Fitting a minibinder to a VOC family protein

A tyrosine on a target loop stood out at this site, with side chains from two binder helices gathered around its ring. The target was a VOC family protein from Hyphomicrobiales, possibly a single domain of it, and the binder was a helical miniprotein of 66 residues. Every structure and binding outcome here was computed, and none was measured.

The target sequence was: MKISRHCLRVENPQELVEFYSGILGMRDFGKPDEPLLGYDGDQCLLELTGGASSPYRSRPDGLYWKIGITVRDLDTAVAYLATRGCAVTAPRQFKDIGYMSHLHDPQGFAIELLQQGFEGRAGAPGDGHPIGGQATLAHITLRVNDINAARDYCENRLQMRLMSVQPVEDYGFCLYFFAWSDEALPEPDLKAVANREWLWARPYALLELQHVFSGHATEPEPGSSAAGFTGFGWIGGDMQAHQYVPLRDLKSLL

The binder started as: MEEEFRRRLRELFDRYGGRDEDLYEDFQYLMDNGLGSLPAFVRKHFPPEAAPEYERLYDEYRREQR

Folding the sequences together gives this model.
Amino acid sequence: MKISRHCLRVENPQELVEFYSGILGMRDFGKPDEPLLGYDGDQCLLELTGGASSPYRSRPDGLYWKIGITVRDLDTAVAYLATRGCAVTAPRQFKDIGYMSHLHDPQGFAIELLQQGFEGRAGAPGDGHPIGGQATLAHITLRVNDINAARDYCENRLQMRLMSVQPVEDYGFCLYFFAWSDEALPEPDLKAVANREWLWARPYALLELQHVFSGHATEPEPGSSAAGFTGFGWIGGDMQAHQYVPLRDLKSLL
Amino acid sequence: MEEEFRRRLRELFDRYGGRDEDLYEDFQYLMDNGLGSLPAFVRKHFPPEAAPEYERLYDEYRREQR
């Protein structure tokens, strides 16, 4: 089993096809009216559905946070984005979590670019696209209030494995990363910092849960034509069709 | 409304956060991306009197979202 779809409802799918393919170096593995954007057809793909009445507005306390993309060389990626006129934050090592930068896509979805190595440990330049060379559409990030219920859902309902626990207590949160993976961790301690660069280099998507200690995360009921995250898809090795976990099921994690 | 809340949060930082550029960058990040983390941040990095002021601002913001 693997996470196979990161699902968004958007106002203008074509504008996002042009952005993710033309600027972020993704390929379109879908059909003309059903874009599927990503770096490898066997990995998680961004699934775009039209029909939203307006662009998306990110909420700093919403259930859905961001699209995570892991990259080989963040400084090169950010410099390239600047030449393309993208508003992107300067690269920064965030504690012992990762070397990262942030932007929004043209439809208002938040993107985190995360280097696979920590600051000062960029991978060797590839022969391909400045961003897309060995990049992965890697993270679906949700904010949760009740971590015990969220872990139970991921481990017992979804049969996912907890891969990493990353406390940031100064900032009132802890990160929990889930995947369908049986790979041996470099260190058996789920909190080990040494596992984090290894985790960022994985060629598969993770479900990232940010446990917000304050309980401030919230998700108002969206309209049927609202832009936003609609859920994620998964597939097993012998399955012929993708299965979906809709947003409404994920709201129980609040 | 959200712009007004952000403005008030920046004023809170100006009052209690000092001239610490790194701390300001962290505060700005949380204001934009991790609003639920601000209570712990304020308790950790600001004088004790800042916490109830933040709580009043947050309660006002939440009432306006309803």
């Amino acid at each position: 089993m693997k996470i196979s779809r990161h699902c968004l409802r958007v106002e203008n799918p074509q504008e996002l096809v042009e952005f993710y393919s033309g600027i972020l170096g993704m390929r379109d593995f879908g059909k003309p009216d059903e874009p599927l954007l990503g770096y490898d057809g066997d990995q998680c793909l961004l699934e775009l559905t039209g029909g939203a009445s307006s662009p998306y507005r990110s909420r700093p306390d919403g259930l859905y946070w961001k699209i995570g993309i892991t990259v080989r060389d963040l400084d090169t990626a950010v410099a390239y984005l600047a030449t393309r006129g993208c508003a992107v934050t300067a690269p920064r090592q965030f504690k012992d979590i990762g070397y990262m930068s942030h932007l929004h896509d043209p439809q208002g979805f938040a993107i985190e670019l995360l280097q696979q190595g920590f600051e000062g440990r960029a991978g060797a330049p590839g022969d391909g696209h400045p961003i897309g060379g060995q990049a992965t559409l890697a993270h679906i990030t949700l904010r949760v209030n009740d971590i015990n219920a969220a872990r139970d859902y991921c481990e017992n309902r979804l049969q996912m494995r907890l891969m990493s626990v990353q406390p940031v207590e100064d900032y009132g949160f802890c990160l929990y990363f889930f995947a369908w993976s049986d790979e041996a961790l470099p260190e058996p301690d789920l909190k080990a910092v040494a596992n984090r660069e290894w985790l960022w280099a994985r060629p598969y998507a993770l479900l990232e849960l940010q446990h917000v200690f304050s309980g401030h995360a919230t998700e108002p009921e969206p309209g049927s034509s609202a832009a936003g995250f609609t859920g994620f898809g998964w597939i097993g090795g012998d399955m012929q069709a993708h299965q979906y976990v809709p947003l409404r099921d994920l709201k129980s994690l609040l | 409304m959200e712009e007004e809340f952000r403005r008030r949060l920046r004023e809170l930082f100006d009052r209690y956060g000092g001239r610490d550029e790194d701390l300001y960058e962290d505060f700005q990040y949380l204001m934009d991306n991790g609003l639920g983390s601000l209570p712990a941040f304020v308790r950790k990095h600001f004088p004790p009197e800042a916490a109830p002021e933040y709580e009043r601002l947050y309660d006002e913001y939440r009432r306006e979202q309803r």

That tyrosine was the target's Y171. Binder residues D26, L30 and F41 lay against it, and S37 hydrogen-bonded to its backbone. Each candidate was made from the best design so far, which we will call the reference, and compared with it. All replacements were in the binder.

Following D26P+Y29F+D32N, the complex showed impaired predicted binding. D26 had formed a salt bridge with target R92 and a hydrogen bond to Y171, Y29 had rested on target W65 and H102, and D32 had only grazed the target. The candidate could not be placed reliably. Proline removes the charge and disrupts helices, making it a plausible culprit, though it was never tried alone.

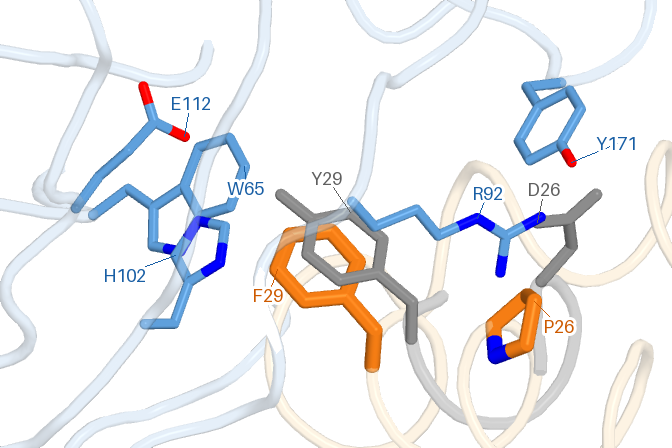
Y29F and D26P near target W65, R92, H102 and Y171, with old side chains in gray, new ones in orange and target residues in blue. Throughout, dashed lines are the polar contacts of just the one model drawn; the text follows the consensus of the predictions, so the two can differ.

Next came S37Q, and predicted binding worsened. Serine had hydrogen-bonded to the backbone of target Y171, and with glutamine no dependable arrangement emerged. The longer side chain was probably ill suited to such a close approach.

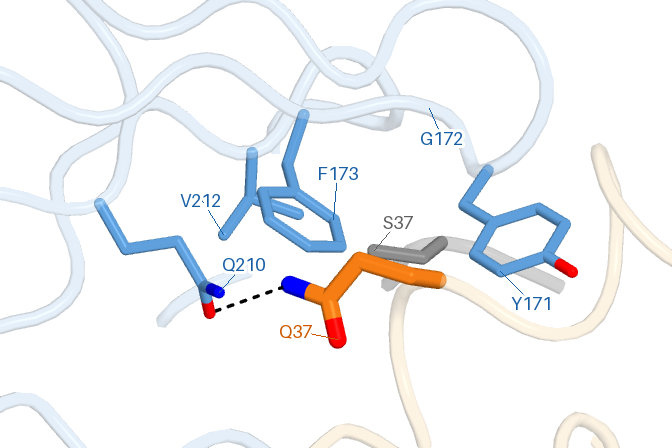
S37Q beside target Y171, G172 and F173.

Edited by N33E+L35P, the binder was expected to bind less strongly. N33 had touched target W65 and made a backbone hydrogen bond to target R143, while L35 had paired backbone to backbone with target P60. The new binding mode was uncertain. Proline lacks an amide hydrogen and may have broken that pairing, but the added charge could also have mattered.

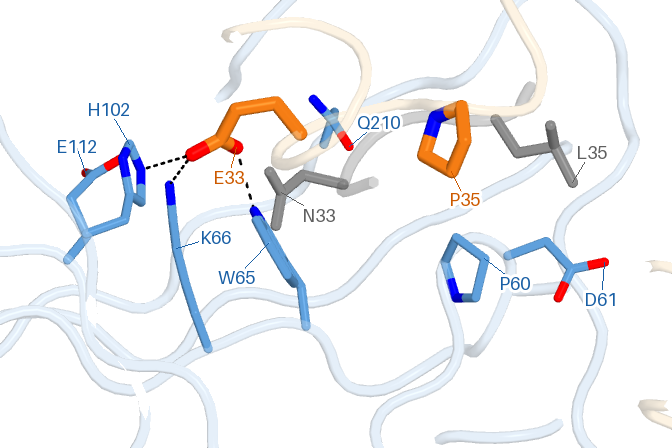
N33E and L35P with target P60, D61 and W65.

The E25Q+G34N candidate was predicted to bind more strongly than the reference. Position 25 only brushed target R92, before and after. In the binder's loop, however, a glycine that had hardly reached target P60 became an asparagine hydrogen-bonded to target Q210. That bond seemed the likelier source of the gain, although the replacements were not separated. Both were carried forward.

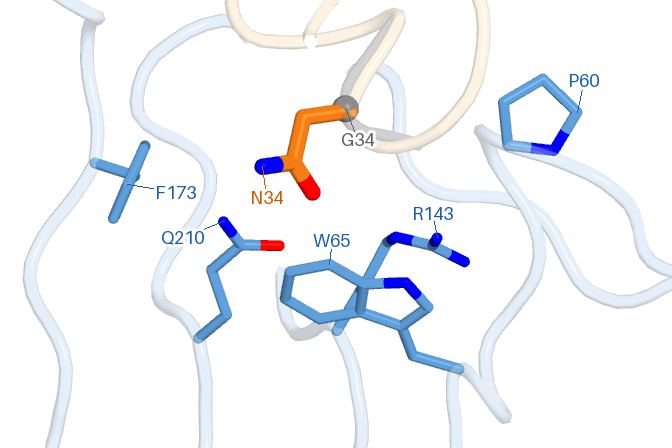
G34N among target W65, F173 and Q210.

Swapping in M31Q+D32E left a weaker binder in the model. Both original residues had only skimmed target P60, and the candidate had no trustworthy placement, so the contacts did not explain the loss.

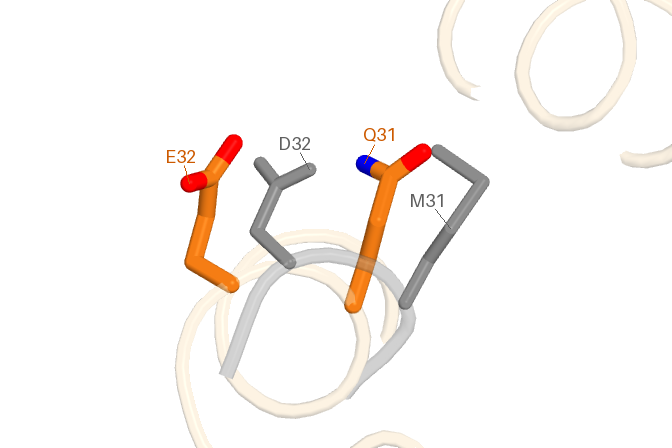
M31Q and D32E, with no target residue close enough to be drawn.

When H45F was introduced, the modelled complex was tighter. Histidine had scarcely met target Y171, whereas phenylalanine, reaching from the third helix, settled against both Y171 and its neighbour D170. A larger, nonpolar ring presumably covered this loop better. This candidate became the reference.

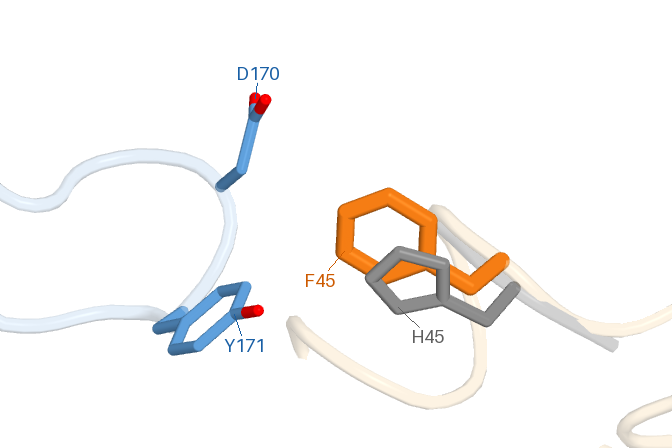
H45F next to target D170 and Y171.

Following G36E, computed binding was severely impaired. Glycine, early in the third helix, had made a backbone hydrogen bond to target S214, and the variant found no convincing position. With the backbone so near the target, there was probably little room for a long, charged side chain.

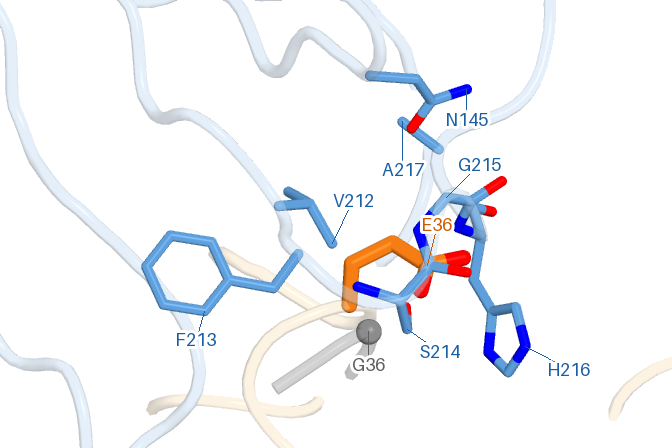
G36E laid onto the earlier design's pose, near target V212, S214 and H216.

As for L30R, predicted binding worsened greatly. Leucine had pressed against target Y171 from the second helix, and the arginine complex was too uncertain to read. Burying a charge in that nonpolar contact was likely to be costly.

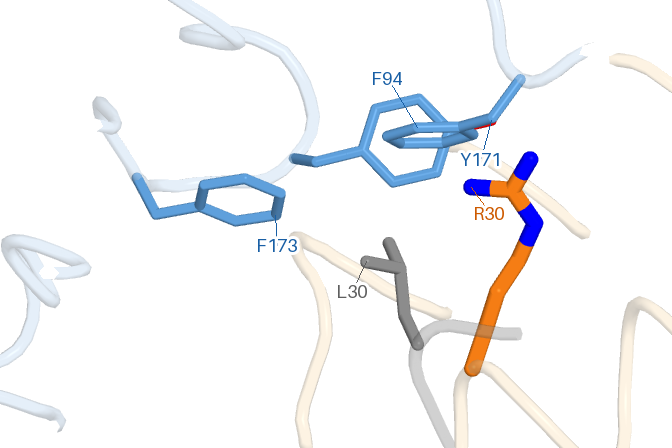
L30R with target F94, Y171 and F173.

Edited by D26E, the binder was predicted to hold the target less strongly. Glutamate kept the salt bridge to target R92, along with the hydrogen bond and packing at Y171. Elsewhere, binder S37 gained packing against Y171, and binder P39 against target H216. But the binder's N33, N34 and F41 lost their respective contacts with W65, Q210 and Y171. One extra methylene apparently preserved the local chemistry at the price of shifting the rest of the interface.

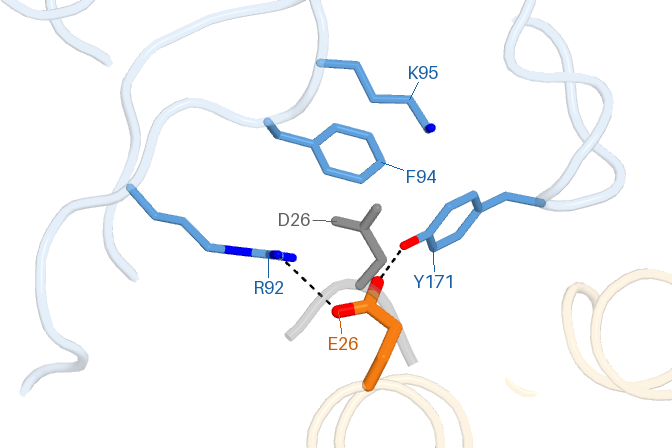
D26E beside target R92, K95 and Y171.

The D26Y candidate was expected to bind far more weakly than the reference. No reliable complex emerged. Tyrosine could not supply aspartate's negative charge to target R92, and it was much bulkier. Taken with the glutamate result, this suggested that both charge and short reach mattered here.

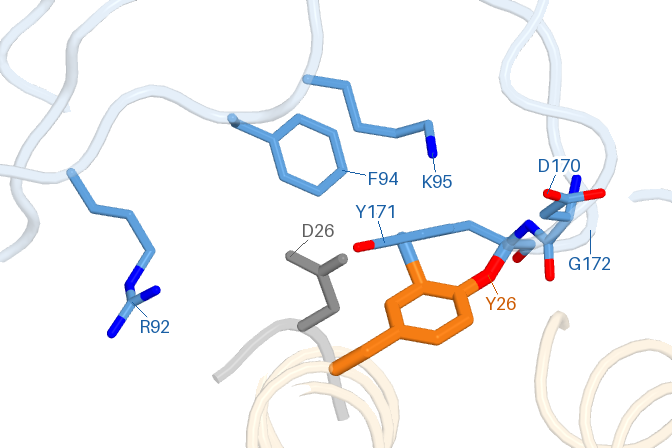
D26Y near target R92, F94, K95 and Y171.

With M31V swapped in, the design ended up a weaker predicted binder. Either side chain made only glancing contact with target P60, yet the hydrogen bonds from binder N34 to target Q210 and from binder Y58 to target H216 disappeared. Methionine may have helped hold the binder's own shape, which would also fit the earlier candidate containing M31Q.

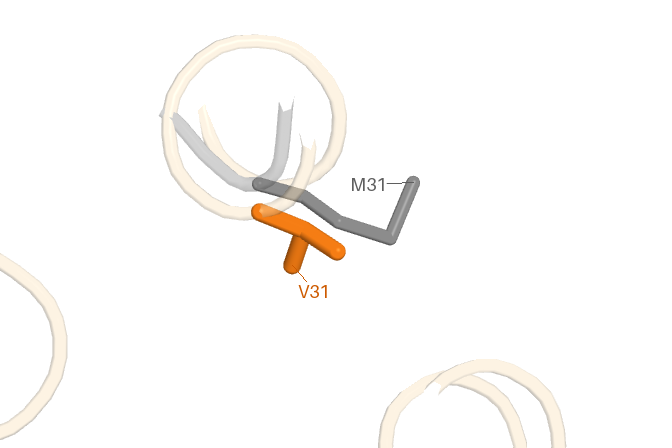
M31V, with no target residue near enough to be shown.

When L30Y was introduced, the computed complex was much weaker. Leucine's packing against target Y171 gave way to an ill-defined binding mode. Since arginine had also fared badly, the space seemed to suit a compact hydrophobic residue better than a larger one with a polar tip.

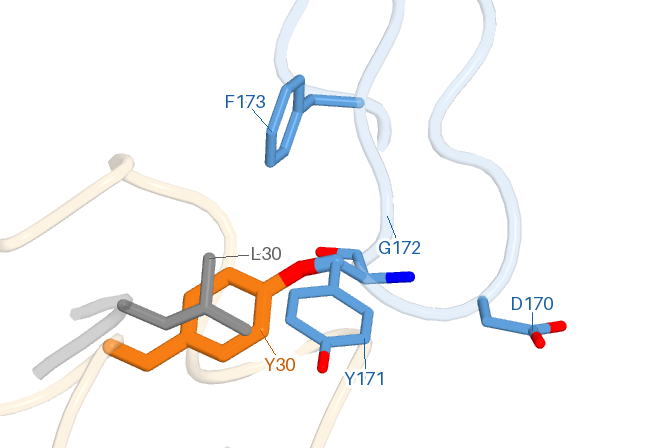
L30Y alongside target D170, Y171 and F173.

Following E2L+N33Q+N34M, the complex showed improved predicted binding. In the first helix, position 2 traded a salt bridge with target R57 for packing against target P60. Q33 kept the asparagine's contacts and added a hydrogen bond to target W65. M34 gave up the hydrogen bond to target Q210 and instead nestled against target W65, F173 and Q210, a largely aromatic patch that plausibly suited a flexible, nonpolar chain. No single replacement could be credited, and all three entered the reference.

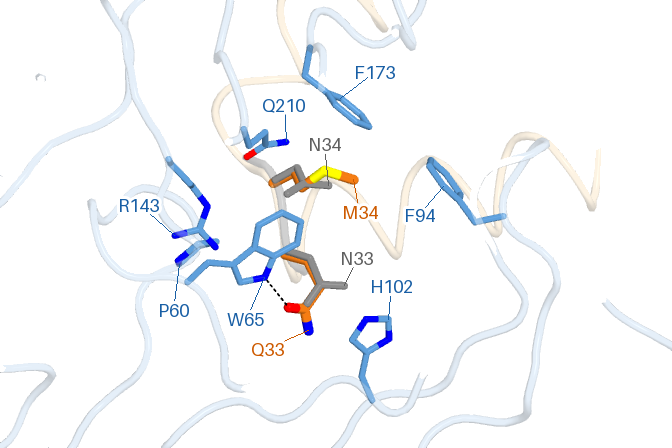
N34M and N33Q among target W65, R143, F173 and Q210.

In the case of M34I+S37V, modelled binding worsened sharply. Isoleucine touched the same target residues as methionine. Valine leaned on target F173 but lacked serine's hydrogen bond to the Y171 backbone, and binder L35 lost both its backbone pairing with target P60 and its packing against target D61. Either branched side chain, or both, may have displaced this stretch of the binder.

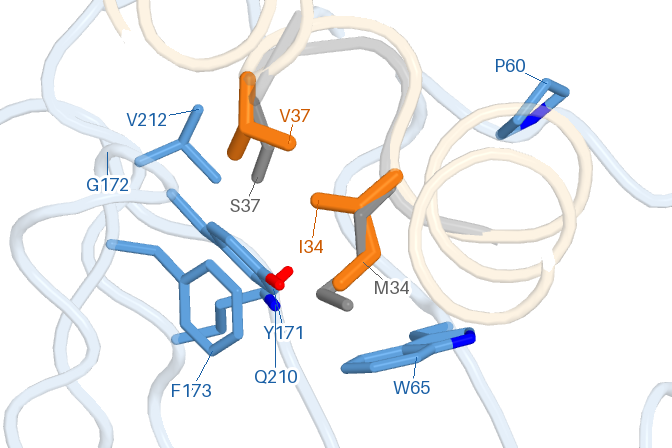
M34I and S37V with target P60, W65, Y171 and F173.

Edited by L2I+A40T+F45R, the binder was expected to bind less strongly. I2 no longer held steady contact with target P60. T40 kept alanine's contact with target Y171 and added the adjacent G172, while binder P39 reached target S214. R45, however, only grazed Y171 where phenylalanine had covered the loop, and binder K44 lost a salt bridge with target D170. Together, the losses presumably outweighed the gains.

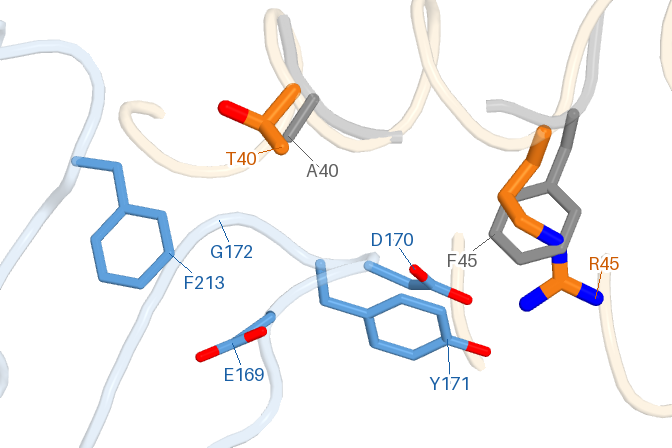
A40T and F45R near target D170, Y171 and G172.

The best design overall therefore carried E2L+E25Q+N33Q+G34M+H45F. It was predicted to bind far better than the starting design, with a confidently modelled interface.

Its sequence was: MLEEFRRRLRELFDRYGGRDEDLYQDFQYLMDQMLGSLPAFVRKFFPPEAAPEYERLYDEYRREQR

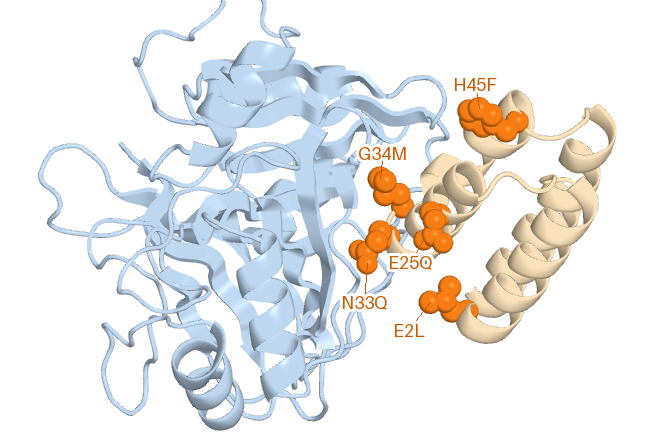
The whole final complex, with the target in pale blue, the binder in pale orange and the side chains that differ from the start as orange spheres.

So what did this target want? The predictions favored a nonpolar surround for target Y171, built from binder L30, A40, F41 and F45. At its edges they favored a short acid at binder position 26, which in the final complex paired with target R92 and K95, and the best design kept binder K44 opposite target D170. Toward target W65 and F173, they favored glutamine at binder position 33 and flexible methionine at 34, as a set with leucine at 2 against target P60.

The predictions also favored keeping binder L35, G36 and S37, whose hydrogen bonds involved backbone atoms and drew the chains close, and keeping M31 despite its slight contact. They argued against larger side chains at 26, 30, 36 and 37. Less certainly, because those replacements came in groups, they argued against proline in the contacting helices, beta-branched residues at 34 and 37, and arginine at 45.